# Holding an arginine-rich, aromatic-lined face of an AAA family ATPase

## The site and the starting design

The target is a bacterial AAA family ATPase, a class of proteins that use ATP to drive mechanical work. The face considered here poses a mixed chemical problem. Tryptophan, tyrosine, methionine and cysteine side chains offer greasy surface, but arginines run between them, with a few acids nearby. A binder must bury hydrophobic side chains while giving the charged groups suitable partners.

Target sequence: MSVPGIIVVTGASGSGKTATVRALEARALPGVRCYYFDAVGVPSAADRGSGGPEGWQAVTTKDWLSRLAADPDGAEVYVLDGQTRPSFVRSAVEGTRTALVRIVLLDCAPGVRHARLVGPRRQPELSNSRMDCWAAYLRGQADALNLPIIDTSNLGIDAAVDALVGHVQQVRAERPAAEQQARADRLDASRSA

The starting binder is a 63-residue, three-helix miniprotein.

Starting binder sequence: MSESYKDFFNSNGVFASNEEYEREMKKEMKLMAEDFGLSEEQLQKFRKHPQKALKKNIKEEKK

No experiment stands behind what follows: the structures, their contacts and every shift in binding were computed, not measured.

## The first loop and the Arg85 pocket

The first step joined p.Asn12Phe, in the loop after helix 1, with p.Glu28Asp, in helix 2. Computed binding went up, so both substitutions were carried forward. Binder Asn12 had made only slight contact with the target, whereas Phe12 lay against target Phe37, Trp56, Gln57 and Gln83. Asp28 kept the salt bridge to target Arg85 and the hydrogen bonds to Ser87 and Gln141, and added one to Tyr137. The larger hydrophobic surface at position 12 may have helped, but the two changes were not separated.

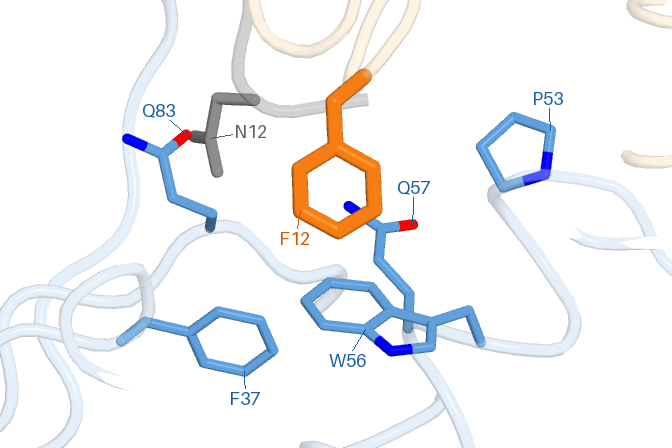
Close-up of p.Asn12Phe, with the old side chain in gray, the new one in orange and target residues Phe37, Pro53, Trp56, Gln57 and Gln83 in blue; the old binder is laid onto the new pose. The close-ups each come from a single predicted structure, whose polar contacts are dashed; the text follows the consensus of the predictions, so the two can differ.

The next step paired p.Ser17Ala, at the end of the loop, with p.Asp28Pro. Computed binding went down sharply, and the parent stayed as it was. In the parent, Ser17 only grazed target Arg130, while Asp28 held Arg85, Ser87, Tyr137 and Gln141. The variant gave no trustworthy arrangement, so its contacts cannot be read. Proline has no charge to offer Arg85 and is a poor fit within a helix, which probably contributed.

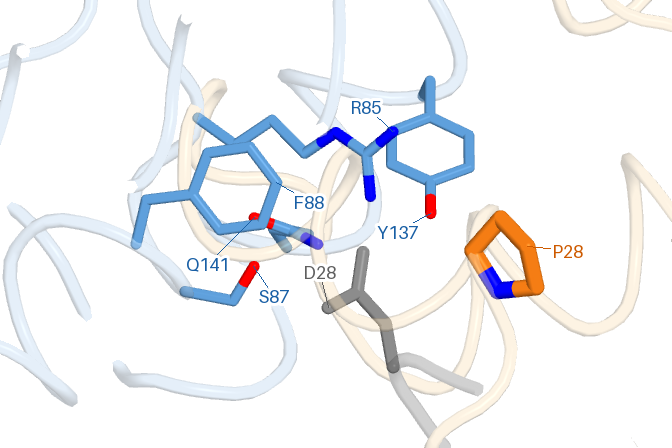
Close-up of p.Asp28Pro laid onto the earlier design's pose, with target residues Arg85, Ser87, Phe88, Tyr137 and Gln141.

## From helix 1 across to helix 3

p.Ser11Lys, p.Asp35Lys and p.Asn57Met came together, in helices 1, 2 and 3. Computed binding stayed level, and the parent was kept. Lys11 found no steady partner, and Lys35 gained a hydrogen bond to target Ser91. Met57 gave up Asn57's hydrogen bond to target Ser129 but still touched Ser129 and Cys133, and reached Arg130. Elsewhere, Phe12 lost its contacts with Trp56 and Gln83. These gains and losses may simply have offset one another.

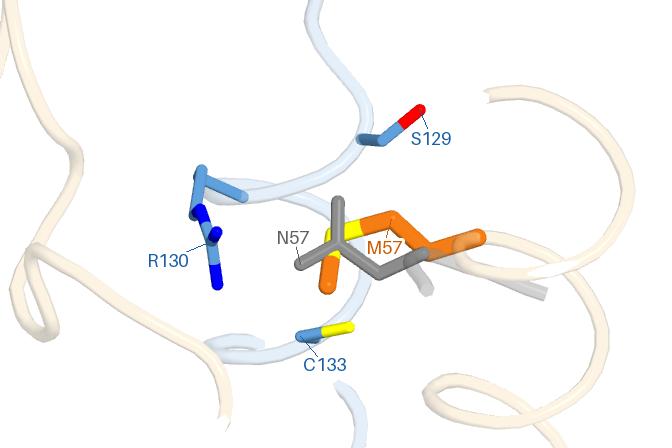
Close-up of p.Asn57Met, with target residues Ser129, Arg130 and Cys133.

The following step carried p.Gly13Asn and p.Phe15Met in the loop and p.Met25Trp in helix 2. Computed binding went down, and none of the three was kept. Phe15 had rested against target Arg85, Trp134 and Tyr137; Met15 kept the last two and gained a backbone hydrogen bond to Arg130, but lost Arg85. Trp25 touched only Tyr137, just as Met25 had, and Asn13 made no steady contact. Loss of an aromatic ring at position 15 is one plausible cause, though the trio was not pulled apart.

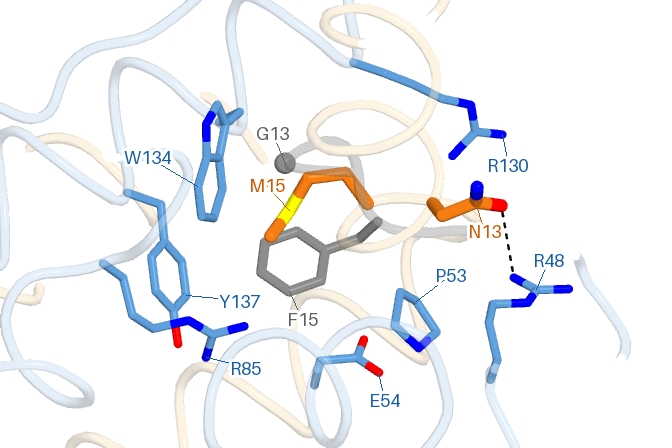
Close-up of p.Phe15Met and p.Gly13Asn, with target residues Arg48, Pro53, Glu54, Arg85, Arg130, Trp134 and Tyr137.

## The Asp143 side of helix 3

Here p.Ser4Tyr, in helix 1, was combined with p.His49Arg and p.Leu54His, both in helix 3. Computed binding went up, and all three joined the parent. Arg49 kept His49's contacts with target Ala136 and Arg139 and formed a salt bridge with Asp143, although it also sat near the like charge of Arg139. Tyr4 touched nothing steadily, and His54, like Leu54, only skimmed Cys133. The new charge pairing is the clearest candidate for the gain, but binder Asn18 and Glu60 also picked up hydrogen bonds to Arg130 and Ser129, while some loop contacts were lost.

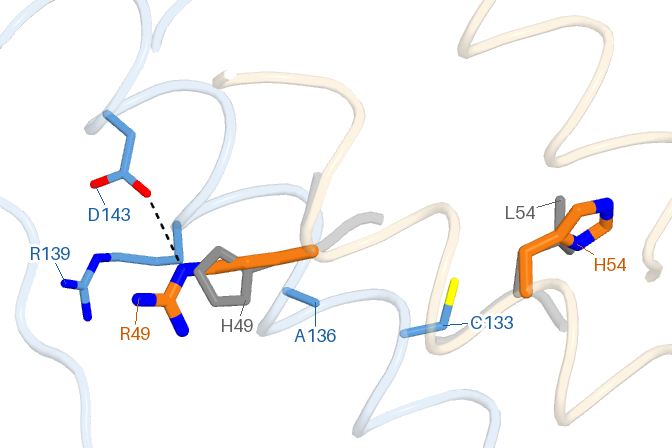
Close-up of p.His49Arg and p.Leu54His, with target residues Cys133, Ala136, Arg139 and Asp143.

## Helix 1 and the Arg85 side of helix 2

p.Phe8Ile and p.Phe9Ile, in helix 1, were joined by p.Glu24Gln, in helix 2. Computed binding was essentially unchanged, and the parent stood. Phe9 had lain against target Asp38 and Val42, and Phe8 had just met Pro43; neither isoleucine kept a steady contact. Glu24's salt bridge to target Arg85 became a hydrogen bond from Gln24, and the backbone hydrogen bond to Tyr137 survived. A neutral polar side chain can still satisfy an arginine in part, which may be why little changed.

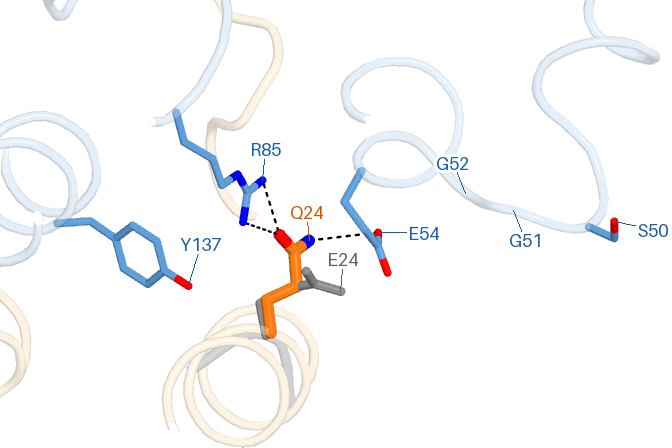
Close-up of p.Glu24Gln, with target residues Ser50, Gly51, Gly52, Glu54, Arg85 and Tyr137.

The next combination was p.Asp28Gln and p.Phe36Gln, in helix 2, with p.Lys45Ala, in helix 3. Computed binding dropped steeply, and the parent was retained. In the parent, Asp28 paired with target Arg85, Phe36 covered Ser87, Arg90, Ser91 and Glu94, and Lys45 lay against Asp143. No dependable pose emerged for the variant. Two charges and an aromatic ring vanished at once, so the damage cannot be assigned to one position.

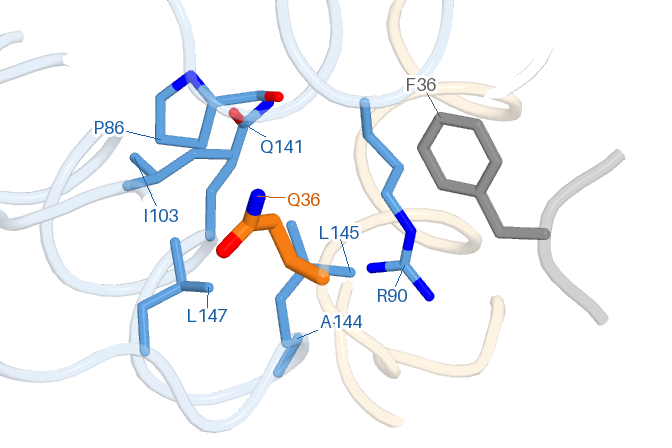
Close-up of p.Phe36Gln laid onto the earlier design's pose, with target residues Pro86, Arg90, Ile103, Gln141, Ala144, Leu145 and Leu147.

## The loop between helices 1 and 2

p.Phe15Pro came with p.Lys45Arg. Computed binding went down, and neither was adopted. Phe15 had touched target Trp134 and Tyr137; Pro15 kept only Trp134. Arg45 held the same contact with Asp143 as Lys45. The smaller, non-aromatic side chain at position 15 is therefore the likelier weakness, though not a proven one.

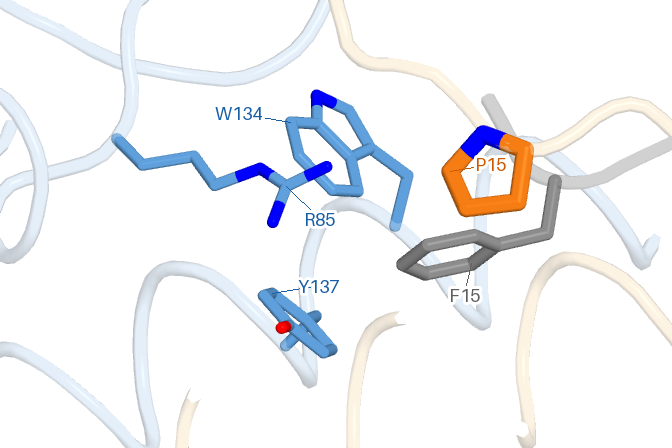
Close-up of p.Phe15Pro, with target residues Arg85, Trp134 and Tyr137.

Next came p.Phe12Trp, p.Glu24Ile and p.Glu61Lys. Computed binding fell heavily, leaving the parent in place. Trp12 actually touched more of the target than Phe12, adding Val42, Pro53 and Gln83 while losing Arg48. Ile24, however, could not replace Glu24's salt bridge to target Arg85, and the backbone hydrogen bond to Tyr137 disappeared. Lys61, like Glu61, had no steady contact. An arginine left without its polar partner may explain part of the loss.

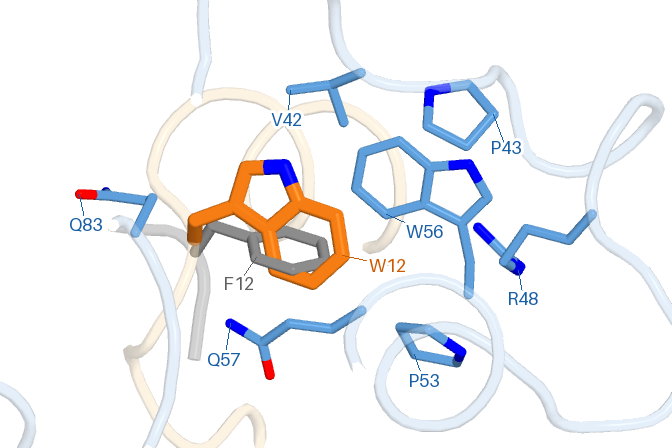
Close-up of p.Phe12Trp, with target residues Val42, Pro43, Arg48, Pro53, Trp56, Gln57 and Gln83.

The step after that brought together p.Phe8Tyr, p.Ser17Arg and p.Phe46Ile. Computed binding went far down, and the parent was unchanged. Phe8 and Ser17 had made only marginal contacts, with target Pro43 and Arg130, while Phe46 in helix 3 had covered Tyr137, Gly140 and Gln141. The variant's placement was too uncertain to interpret. Arg17 would bring a positive charge towards Arg130, a possible contributor alongside the lost ring at position 46.

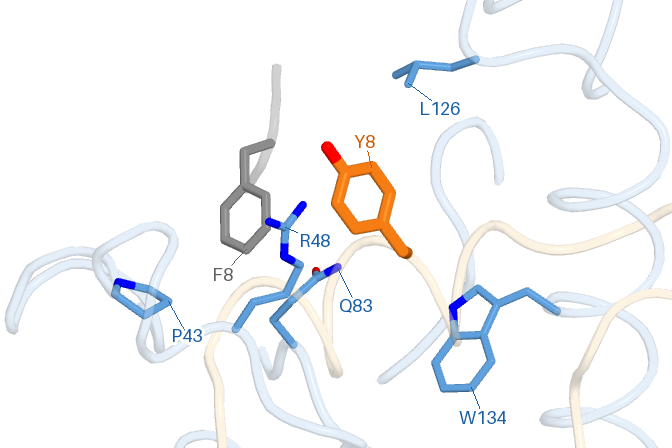
Close-up of p.Phe8Tyr laid onto the earlier design's pose, with target residues Pro43, Arg48, Gln83, Leu126 and Trp134.

## Across helix 1 and helix 2

p.Phe9Ile returned, now beside p.Glu24Ser. Computed binding held steady, and the parent remained. Ile9 kept its contact with target Val42 but lost Asp38. Ser24 formed hydrogen bonds to Arg85 and Tyr137 and kept the backbone one to Tyr137. As with glutamine, a small polar group may partly stand in for Glu24's charge.

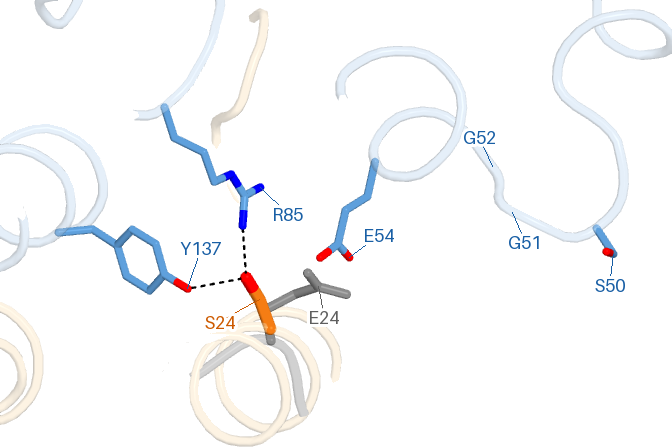
Close-up of p.Glu24Ser, with target residues Ser50, Gly51, Gly52, Glu54, Arg85 and Tyr137.

p.Phe15Asn, p.Glu24Gln and p.Phe36Met formed the next set. Computed binding declined greatly, and the parent carried on. Phe15 had been against target Trp134 and Tyr137, and Phe36 against Ser87, Arg90, Ser91 and Glu94; the variant had no reliable pose. Since Gln24 had appeared earlier without a drop, suspicion falls more on the two lost aromatic rings, without separating them.

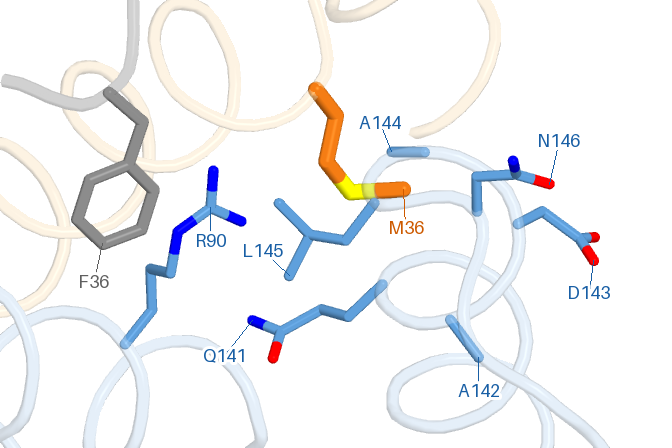
Close-up of p.Phe36Met laid onto the earlier design's pose, with target residues Arg90, Gln141, Ala142, Asp143, Ala144, Leu145 and Asn146.

Then p.Tyr21Phe and p.Leu31Ser, in helix 2, accompanied p.Gln42Met, in helix 3. Computed binding was much reduced, and the parent persisted. Tyr21 had rested on target Cys133 and Tyr137, while Leu31 and Gln42 had touched the target only lightly. With no credible pose to inspect, the contacts do not explain so large a fall.

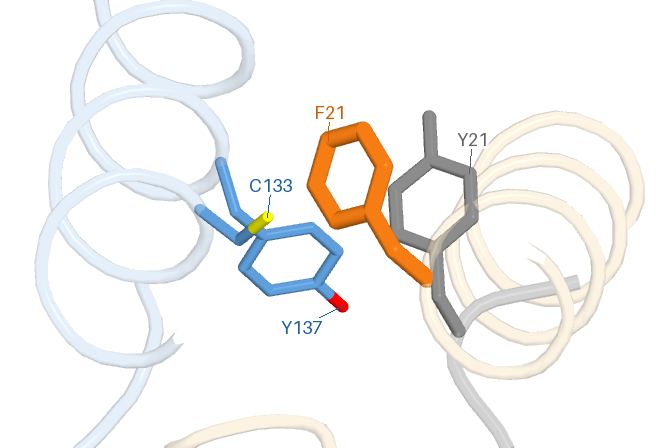
Close-up of p.Tyr21Phe, with target residues Cys133 and Tyr137.

## Hydrophobic positions from the loop to helix 2

p.Phe12His and p.Val14Leu, both in the loop, came as a pair. Computed binding barely moved, and the parent was kept. His12 gave up Phe12's contacts with target Pro43, Arg48, Trp56 and Gln57, making only a faint one with Trp134. Leu14 preserved all of Val14's contacts, with Arg130, Met131 and Trp134, as its similar greasy character might suggest. Why the loss at position 12 cost so little is not clear from the contacts.

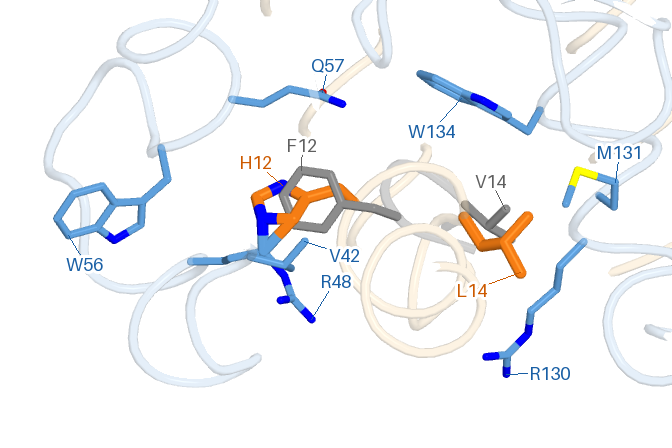
Close-up of p.Phe12His and p.Val14Leu, with target residues Val42, Arg48, Trp56, Gln57, Arg130, Met131 and Trp134.

p.Phe9His was matched with p.Leu31Phe. Computed binding went down by a wide margin, and the parent held. Phe9 had lain against target Asp38 and Val42, and Leu31 had lightly met Ser87 and Ser91. The model settled on no convincing pose. Histidine is more polar than the isoleucine accepted earlier at position 9, which may matter, but the bulkier Phe31 could equally be responsible.

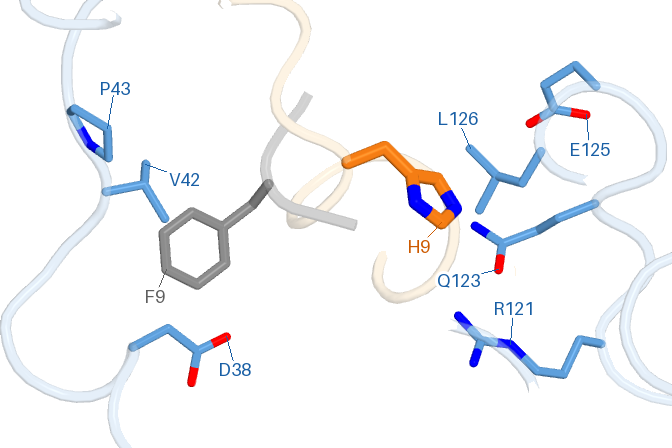
Close-up of p.Phe9His laid onto the earlier design's pose, with target residues Asp38, Val42, Pro43, Arg121, Gln123, Glu125 and Leu126.

p.Val14Tyr, p.Phe15Trp and p.Phe36Asn were made together. Computed binding went down severely, and the parent was not replaced. Val14 and Phe15 had shared target Trp134, and Phe36 had covered the Arg90 patch; again no pose could be relied on. Larger side chains in the loop may have crowded it, while Asn36 is smaller and polar, so several causes remain open.

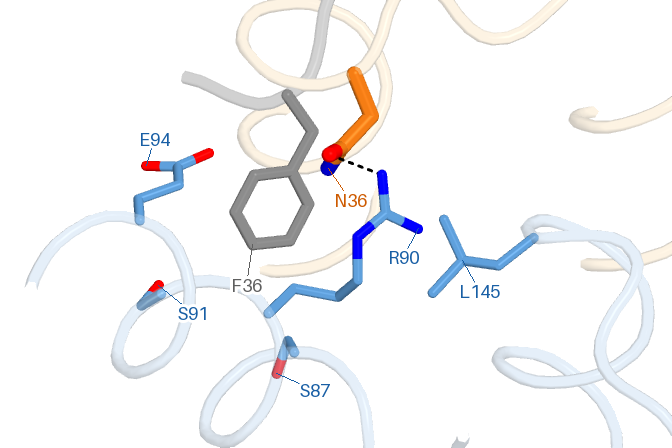
Close-up of p.Phe36Asn, with target residues Ser87, Arg90, Ser91, Glu94 and Leu145.

## The resulting design

The best design by computed binding was thus the parent from the Asp143 step, carrying p.Ser4Tyr, p.Asn12Phe, p.Glu28Asp, p.His49Arg and p.Leu54His.

Final binder sequence: MSEYYKDFFNSFGVFASNEEYEREMKKDMKLMAEDFGLSEEQLQKFRKRPQKAHKKNIKEEKK

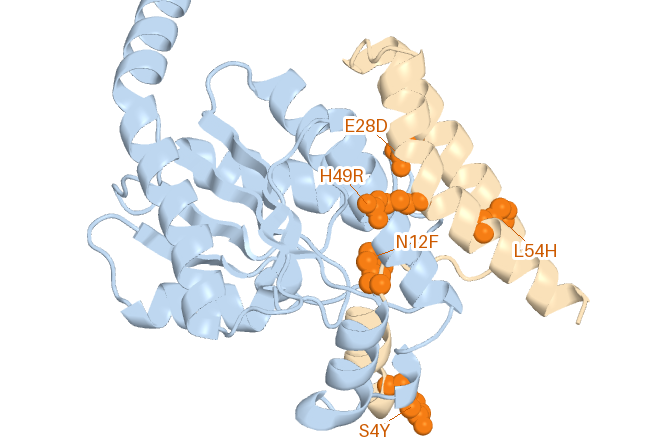
The whole final complex, with the target in pale blue, the binder in pale orange and the side chains that differ from the start as orange spheres.

## What this target wants from a binder

The predictions favor an acid at binder position 28, where aspartate meets target Arg85 and its polar neighbors; proline and glutamine there both appeared in sharply weakened combinations. Position 24 seems more forgiving: glutamate, glutamine and serine can all engage Arg85, whereas isoleucine, which cannot, came with a large drop. On helix 3, arginine at position 49 is favored as a partner for Asp143, though it arrived with two other changes.

Phenylalanine looks the safest choice at positions 15 and 36. Every replacement at either accompanied weaker computed binding, but always in company, so the evidence is suggestive. Position 9 appears to need greasy character more than a ring, since isoleucine was tolerated twice. Position 14 accepted leucine. Phenylalanine at position 12 came with a gain, yet histidine later cost almost nothing, so its own value remains uncertain.

The predictions advise against proline within helix 2, against stripping polar partners from Arg85, and, more tentatively, against adding positive charge near Arg130. They also show that more contact is not enough: Trp12 touched more of the target in a design that was predicted to bind far less well.